Biochemist: The target is a DUF4397 domain-containing protein from Mobilitalea sibirica, and the binder is an 89-residue minibinder.

Target sequence: MRNNGKGQTNNKSRNSRQATSYIRVLHASPGAPAVDVYADGTLLVSDLAFKEQSMYVRVPSGSYNVTVYPTGQTTDAVIDTTVEIPENAAFNAVAVGTLPDLSLMTIQEPNMPPETDEACVRFVHISPDAPNVDIRLEDGTNVFTDIGYKEESDYVCVDEGTYTFNVNPAGTDTTVLTVPDVSLDAKTYYTIYAVGLVDGTPELEALLITEPREED

Starting design: MVLYSLLFVSFPNLKKDPEYNKNMEKLYNEYKNKVDKDIIERYEKAAEEVKDETDAKKIQEKLKKYLSKEEMQIILKLLFIIDRKLLKQ

Predicted starting complex, target first:
Amino acid sequence: MRNNGKGQTNNKSRNSRQATSYIRVLHASPGAPAVDVYADGTLLVSDLAFKEQSMYVRVPSGSYNVTVYPTGQTTDAVIDTTVEIPENAAFNAVAVGTLPDLSLMTIQEPNMPPETDEACVRFVHISPDAPNVDIRLEDGTNVFTDIGYKEESDYVCVDEGTYTFNVNPAGTDTTVLTVPDVSLDAKTYYTIYAVGLVDGTPELEALLITEPREED
Amino acid sequence: MVLYSLLFVSFPNLKKDPEYNKNMEKLYNEYKNKVDKDIIERYEKAAEEVKDETDAKKIQEKLKKYLSKEEMQIILKLLFIIDRKLLKQ
């Protein structure tokens, strides 16, 4: 039995701490204004514009009502939904869609580096007017196949390096987006988000997202 | 205590662990030299002004007067890295 709690500074006592997770927010709704995000009425993130990724904040695990408003308002929510936050996890809560049909997509993010020395990458399709897509390397290697709107792939692990990814409508050789010079480091997870509009403004684009790390 | 309020501003019940607060402050003082001194000084001034404030919206409004959106991300990154180090212990 550990001698813990009273006059002892070791706080490894079981059951004495509220379980928590990290959450961050990505605004991936093309054409929507900047937003303020509330969880159970408490402001979580403010003034988050399209393509902006907030940093992680730490929250207790549990069920939250998440409401999203155009910045400066607390009426006429563009998203009003319930989110379940498990214990000891990291999430990206992603605002997706176009007005008036916005929704929140939750993407669980890794807590630990990959078990291999490789770089591990996944693809998330959140371009509301794009067809299902294939993702290819420049040499024609098909990395992700037939990923549709609001779908996420499994991770694929590759040697560290710099890659060019081509995004094609599924089953075609026509490239609608080239993502050049993507540097993928060993022992690191990445998510590529396809955002924007194939036929409109803001245009189709890829965002490369990873966990924040201390730089050396 | 004031050093991590931005990370937890939305959930004040997490601020009540005095050992966490002590360890966070120690690591913050060790690591803050990795951030531009001007940014740190403005963050610390803003943090002092809101040290007794509990309303997340008012805290964020005050911080926006001292720090740009990008500069707040830099501070949050620092706090996140330190927080993660403390949780792994």
């Amino acid at each position: 039995m550990r001698n813990n709690g009273k006059g002892q500074t070791n706080n490894k006592s079981r059951n004495s701490r509220q379980a928590t997770s990290y959450i961050r927010v990505l605004h991936a709704s093309p054409g929507a204004p900047a937003v303020d995000v509330y969880a159970d009425g408490t402001l979580l993130v403010s003034d988050l514009a399209f393509k902006e990724q907030s940093m992680y904040v730490r929250v207790p695990s549990g069920s939250y009502n998440v409401t999203v408003y155009p910045t400066g308002q607390t009426t006429d929510a563009v998203i009003d939904t319930t989110v379940e936050i498990p214990e000891n996890a990291a999430f990206n809560a992603v605002a997706v869609g176009t007005l008036p049909d916005l929704s929140l997509m939750t993407i669980q993010e890794p807590n630990m580096p990959p078990e291999t020395d490789e770089a591990c990458v996944r693809f998330v399709h959140i371009s509301p007017d794009a067809p299902n897509v294939d993702i290819r390397l420049e040499d024609g290697t098909n990395v992700f196949t037939d990923i549709g709107y609001k779908e996420e792939s499994d991770y694929v692990c590759v040697d560290e390096g710099t890659y060019t990814f081509n995004v094609n409508p599924a089953g075609t050789d026509t490239t609608v987006l080239t993502v050049p010079d993507v540097s993928l480091d060993a022992k690191t997870y990445y998510t590529i988000y396809a955002v924007g509009l194939v036929d409109g403004t803001p245009e189709l684009e890829a965002l490369l997202i990873t966990e924040p790390r201390e730089e050396d | 205590m004031v050093l991590y309020s931005l990370l937890f501003v939305s959930f004040p019940n997490l601020k009540k662990d005095p050992e966490y607060n002590k360890n966070m402050e120690k690591l913050y003082n060790e690591y803050k030299n990795k951030v531009d001194k001007d940014i740190i000084e403005r963050y610390e001034k803003a943090a002092e002004e809101v040290k007794d404030e509990t309303d997340a919206k008012k805290i964020q409004e005050k911080l926006k007067k001292y720090l740009s959106k990008e500069e707040m991300q830099i501070i949050l990154k620092l706090l996140f890295i330190i927080d993660r180090k403390l949780l792994k212990q």

How does this design sit?

Structural biologist: All the structures and binding effects here are computed, not measured. The binder lays helix 6 across the target's strands and loops. Its Lys69 pairs with target Asp47 and Glu52, while its Gln73, Leu76 and Lys77 surround target Met55. Farther along, binder Phe80 meets target Tyr22, Tyr56 and Pro212, and binder Asp83 links target Tyr22 and Arg58. Helix 5 covers target Leu43 and Ser46, and binder Phe11 reaches from a loop to the patch around target Val59 and Pro60.

Biochemist: What happens with Leu7 to Ile, Gln60 to Phe and Phe80 to Tyr in the binder?

Structural biologist: Predicted binding is improved, and this candidate becomes the baseline. Phe60 trades a hydrogen bond to target Ser46 for packing against it and Leu43. Tyr80 lies against target Tyr22, Met55 and Tyr56, while Ile7 loses target Val57. An aromatic ring plausibly covers target Leu43 better, but no substitution is isolated.

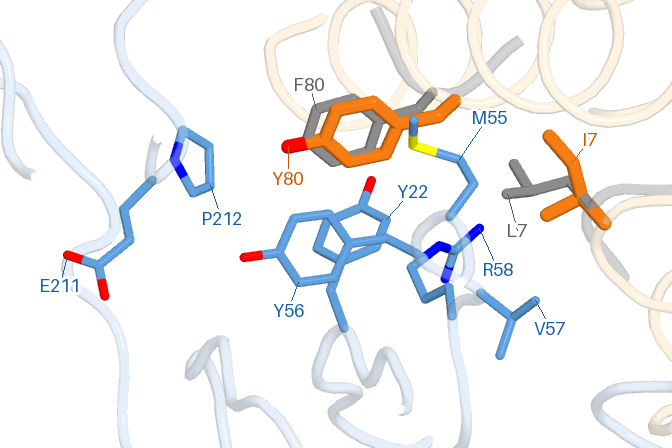
Phe80 to Tyr and Leu7 to Ile, with old side chains gray, new ones orange and target residues, including Tyr22, Met55 and Val57, blue. Only one of the repeated predictions is pictured each time, with dashes for its possible hydrogen bonds; only those that persist from model to model count as bonds in the text.

Biochemist: And Phe11 to Met, Tyr80 to Glu and Arg84 to Tyr?

Structural biologist: That candidate is predicted to bind far more weakly. The binder shifts, position 80 loses target Tyr22 and Met55, and binder Lys88 loses its salt bridge to target Glu214. A carboxylate probably suits the ring's largely nonpolar site poorly.

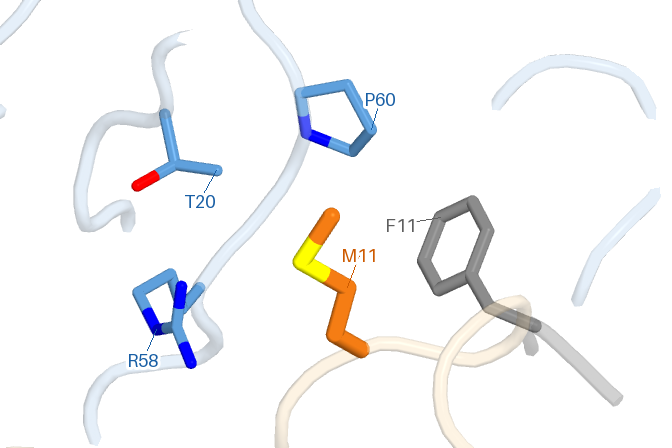
Phe11 to Met near target Thr20, Arg58 and Pro60, with the old binder overlaid on the new pose.

Biochemist: What about Phe8 to Tyr, Tyr80 to Leu and Asp83 to Tyr?

Structural biologist: Predicted binding is greatly reduced, with no reliable placement of the binder. Position 8 has no steady contact in the baseline, so I suspect the loss of the ring at 80 or of Asp83's salt bridge to target Arg58.

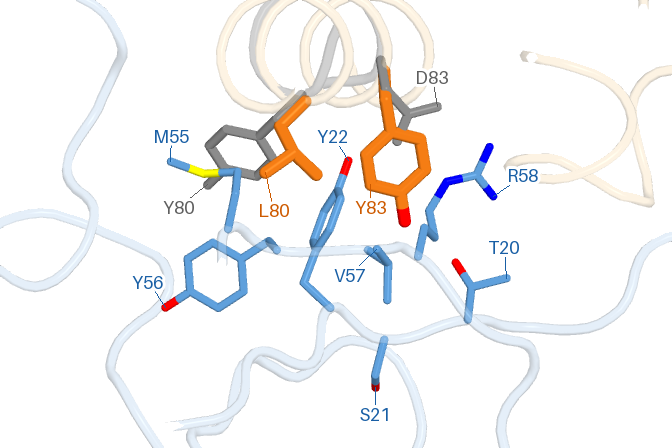
Tyr80 to Leu and Asp83 to Tyr, overlaid on the baseline pose near target Tyr22, Met55 and Arg58.

Biochemist: How do Phe11 to Arg, Lys77 to Glu and Arg84 to Met fare?

Structural biologist: Together they are predicted to be severely damaging. The complex is too uncertain to read, but Arg11 would put a charge where phenylalanine meets the target's nonpolar Val59 and Pro60. The other substitutions may contribute.

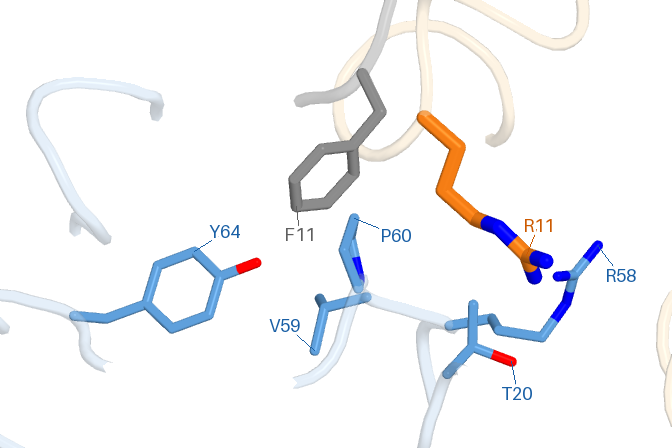
Phe11 to Arg, overlaid on the baseline pose near target Arg58, Val59 and Pro60.

Biochemist: Suppose Phe11 to Met comes with Gln73 to Met?

Structural biologist: The pair is predicted to be advantageous, and both enter the baseline. Met11 keeps target Val59 and Pro60 and adds Thr20 and Arg58, while binder Ser10 gains a hydrogen bond to that arginine's backbone. Met73 exchanges a hydrogen bond to target Gln53's backbone for contact with target Ser54 and Met55. Flexible nonpolar chains may fit both patches more closely.

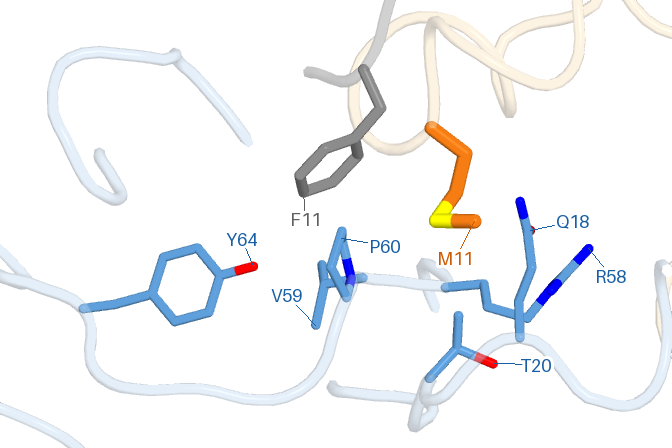
Phe11 to Met among target Thr20, Arg58, Val59 and Pro60.

Biochemist: What do Leu76 to Ile and Leu87 to Arg do?

Structural biologist: They make the candidate much less likely to bind, by the model, and leave its position unresolved. Arg87 could be repelled by target Arg58, which the leucine contacts. Isoleucine, branching close to the backbone, might also fit target Met55 less well.

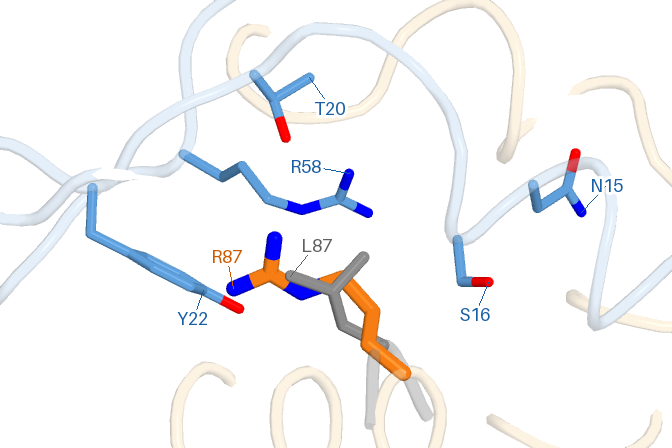
Leu87 to Arg, overlaid on the baseline pose near target Tyr22 and Arg58.

Biochemist: And Glu19 to Leu, Lys77 to Tyr and Leu87 to Ala?

Structural biologist: Predicted binding is essentially unchanged, so the baseline stays. Tyr77 still meets target Met55, Ala87 keeps target Arg58 but loses Tyr22, and position 19 has no steady partner. A large side chain at 87 seems dispensable in this combination.

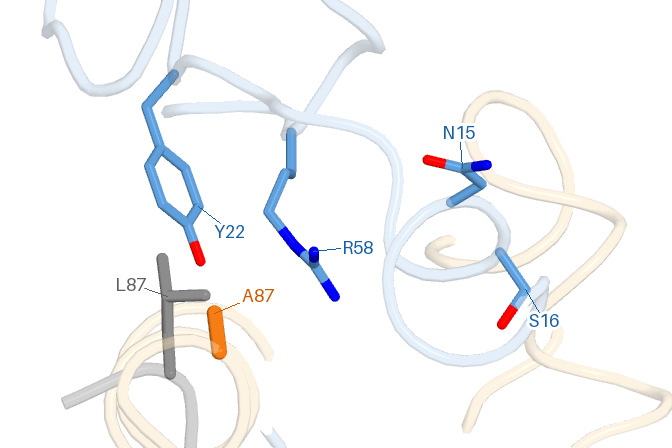
Leu87 to Ala beside target Tyr22 and Arg58.

Biochemist: What follows from Val9 to Thr, Asp17 to Glu and Met73 to Lys?

Structural biologist: This candidate is predicted to bind more weakly. Lys73 only grazes target Gln53 and Met55, and binder Ser10 loses its hydrogen bond. Positions 9 and 17 are peripheral, so losing methionine's packing is a plausible cause.

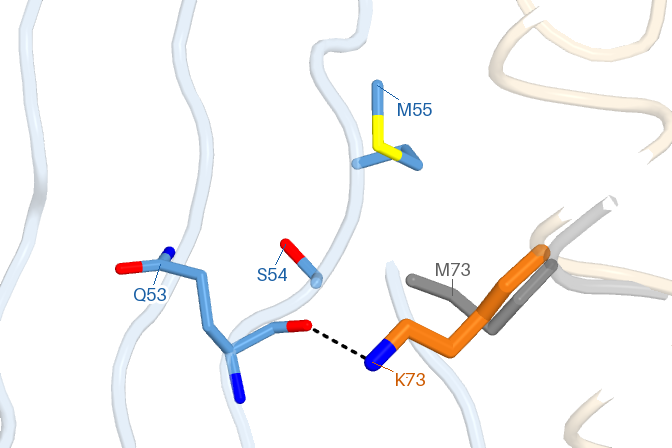
Met73 to Lys beside target Gln53, Ser54 and Met55.

Biochemist: How about Tyr80 to Lys with Lys88 to Asp?

Structural biologist: Predicted binding is sharply reduced, and no dependable complex emerges. The ring against target Tyr22, Met55 and Tyr56 is gone, and Asp88 would offer target Glu214 a like charge in place of a salt bridge. Either could be costly.

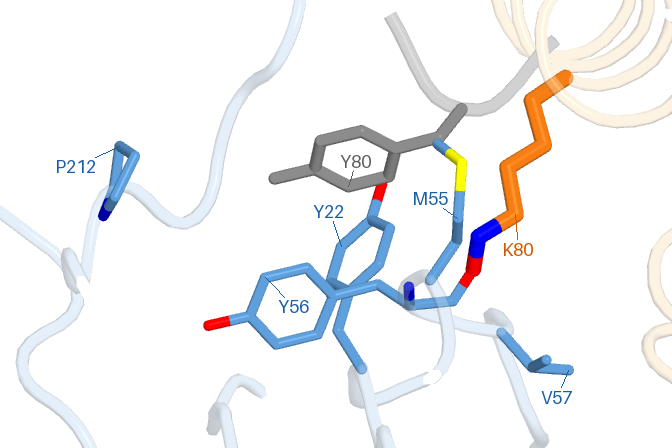
Tyr80 to Lys near target Tyr22, Met55 and Tyr56.

Biochemist: What of Ser5 to Pro, Phe8 to Tyr and Arg84 to Met?

Structural biologist: The candidate is predicted to bind more tightly, and all three join the baseline. Met84 gives up a hydrogen bond to target Asn111's backbone, keeps its own backbone bond to target Tyr22, and rests against target Arg213 and Glu214. A neutral chain may sit more comfortably beside that arginine. Positions 5 and 8 make no steady contact, though indirect effects are possible.

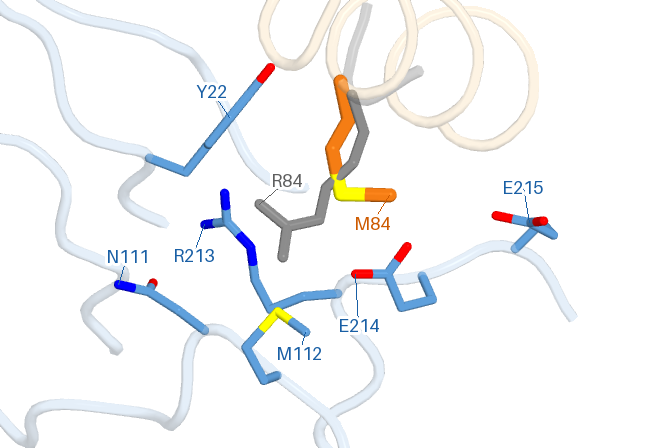
Arg84 to Met near target Tyr22, Asn111, Arg213 and Glu214.

Biochemist: And Ser10 to Asp with Leu76 to Pro?

Structural biologist: These are predicted to be highly damaging, with no trustworthy bound arrangement. Proline lacks a backbone amide hydrogen and probably disrupts helix 6 where it meets target Met55. Asp10 may also disturb serine's bond to the backbone of target Arg58.

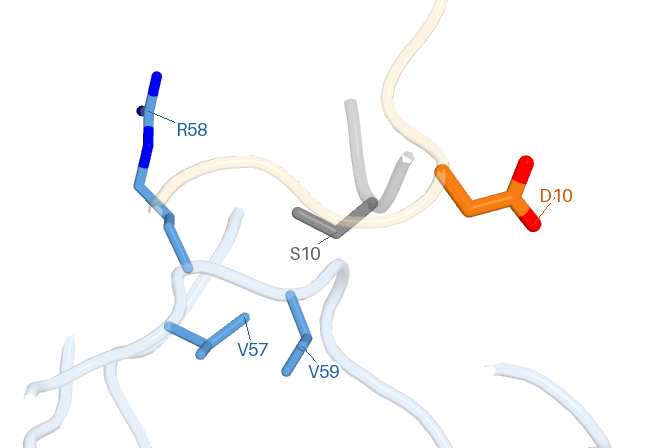
Ser10 to Asp beside target Val57, Arg58 and Val59.

Biochemist: What happens with Tyr20 to Asn, Lys69 to Ile and Leu76 to Ile?

Structural biologist: By the model, this candidate is far less likely to bind, and its placement is uncertain. Isoleucine cannot replace Lys69's salt bridges to target Asp47 and Glu52. However, Ile76 also appears in an earlier large loss and may share responsibility.

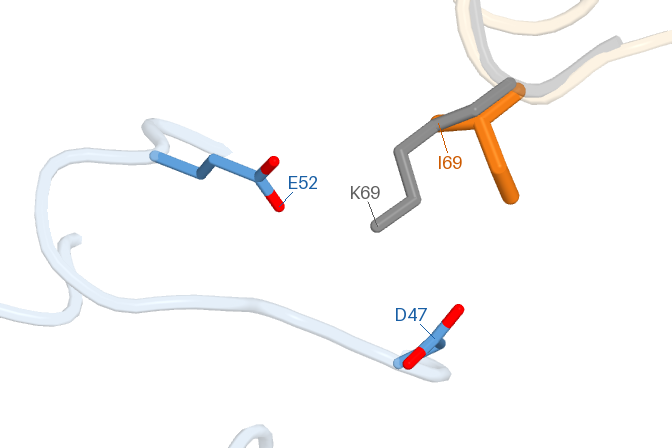
Lys69 to Ile, overlaid on the baseline pose near target Asp47 and Glu52.

Biochemist: How do Leu14 to Trp and Tyr20 to Asp fare?

Structural biologist: Predicted binding is reduced. Trp14 gains target Thr20, Arg58 and Pro60, and Asp20 pairs with target Arg17, but the binder shifts and its Met11 loses target Thr20 and Arg58. Tryptophan seems to compete for surface that methionine already covers.

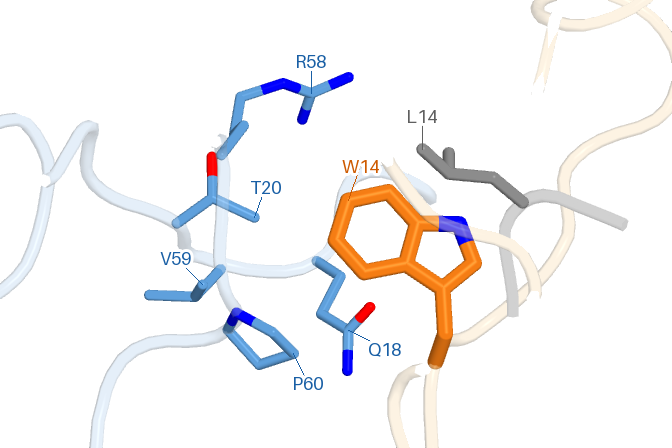
Leu14 to Trp near target Thr20, Arg58 and Pro60, with the old binder overlaid on the new pose.

Biochemist: And Met11 to Lys, Tyr20 to Phe and Phe60 to Leu?

Structural biologist: That combination is predicted to bind much more weakly. Lys11 sits near target Arg58, where repulsion is likely, and the smaller Leu60 only skims target Leu43 and Ser46. The binder moves, and its Ser10, Lys57 and Lys64 lose their contacts too.

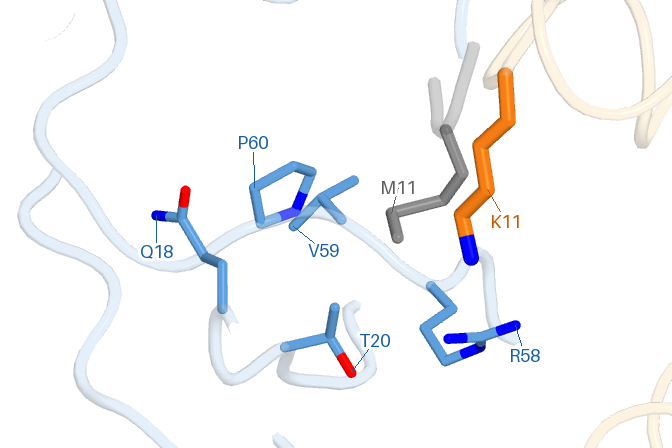
Met11 to Lys beside target Thr20, Arg58 and Pro60.

Biochemist: What about Lys64 to Ile, Met73 to Phe and Leu87 to Ile?

Structural biologist: They are predicted to be tolerated, but are not carried forward. Phe73 retains target Ser54 and Met55, and Ile87 retains target Tyr22 and Arg58. Ile64 loses the hydrogen bond to target Ser46, which suggests that bond is not essential.

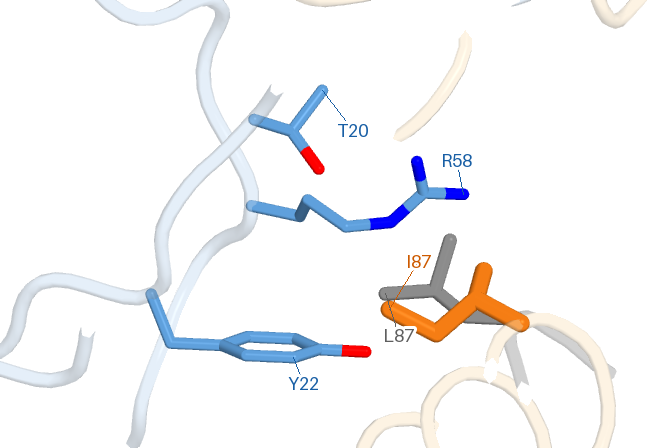
Leu87 to Ile near target Thr20, Tyr22 and Arg58.

Biochemist: What comes of Lys57 to Phe, Met84 to Glu and Lys88 to Arg?

Structural biologist: Predicted binding is greatly reduced, without a reliable structure to explain it. Glu84 could be repelled by target Glu214, which methionine contacts, or Phe57 could crowd target Leu43, where lysine rests in the baseline.

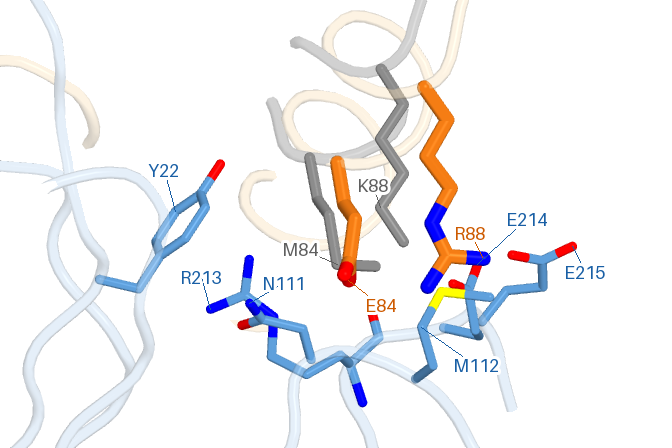
Met84 to Glu and Lys88 to Arg, overlaid on the baseline pose near target Arg213 and Glu214.

Biochemist: And Lys77 to Glu with Asp83 to Asn?

Structural biologist: The pair is predicted to be very damaging, and the binder has no well-defined position. Asparagine keeps roughly aspartate's shape but lacks the charge that pairs with target Arg58. Glu77, beside target Met55, also features in an earlier large loss, so the cause remains ambiguous.

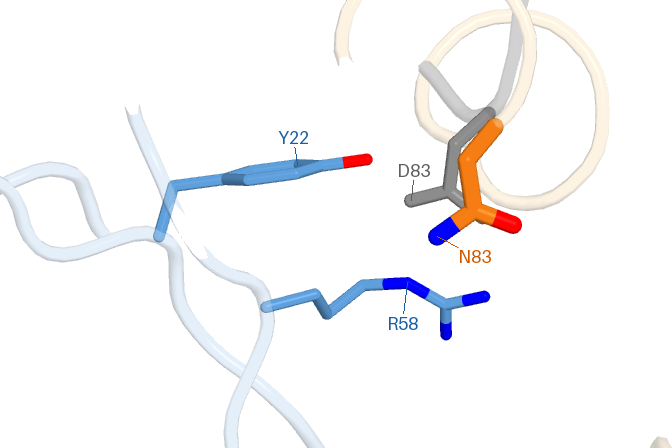
Asp83 to Asn, overlaid on the baseline pose near target Tyr22 and Arg58.

Biochemist: What do Val9 to Ala and Met11 to Phe do?

Structural biologist: They reduce predicted binding. Phe11 keeps target Thr20, Arg58 and Pro60 but loses Val59, while position 9 just brushes target Thr42 either way. That suggests methionine fits better at 11, although Ala9 could contribute.

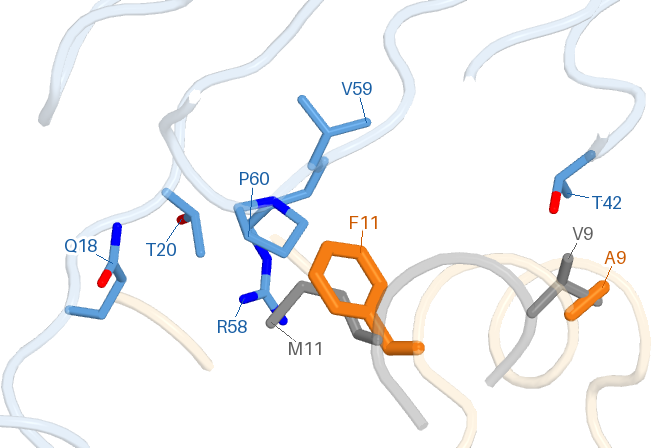
Met11 to Phe and Val9 to Ala near target Thr42, Arg58, Val59 and Pro60.

Biochemist: Which design comes out best overall?

Structural biologist: The baseline carrying Ser5 to Pro, Leu7 to Ile, Phe8 to Tyr, Phe11 to Met, Gln60 to Phe, Gln73 to Met, Phe80 to Tyr and Arg84 to Met. Its predicted binding is greatly improved over the start, and its interface is modelled with confidence.

Final design: MVLYPLIYVSMPNLKKDPEYNKNMEKLYNEYKNKVDKDIIERYEKAAEEVKDETDAKKIFEKLKKYLSKEEMMIILKLLYIIDMKLLKQ

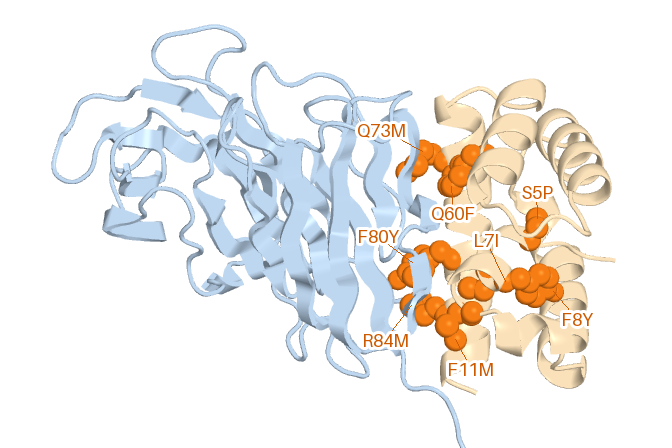
The final complex, with the target pale blue, the binder pale orange and side chains that differ from the start as orange spheres.

Biochemist: So what does this target want from a binder?

Structural biologist: The predictions favor nonpolar packing flanked by matched charges, though grouped substitutions make each assignment an inference. They favor aromatic rings at binder position 80, against target Tyr22, Met55 and Tyr56, and at 60, over target Leu43. Methionine suits binder position 11, by target Val59 and Pro60, and 84, by target Arg213 and Glu214. Around target Met55, they favor binder Leu76 and methionine or phenylalanine at 73. Binder Lys69 supplies the positive charge for target Asp47 and Glu52, and binder Asp83 the negative charge for target Arg58.

Binder positions 64 and 87 allow some variety. The predictions disfavor candidates with a charge at 80, a positive charge at 11 or 87 near target Arg58, glutamate at 77 or 84, proline or isoleucine at 76, or a bulky residue at 14 that competes with the binder's own Met11.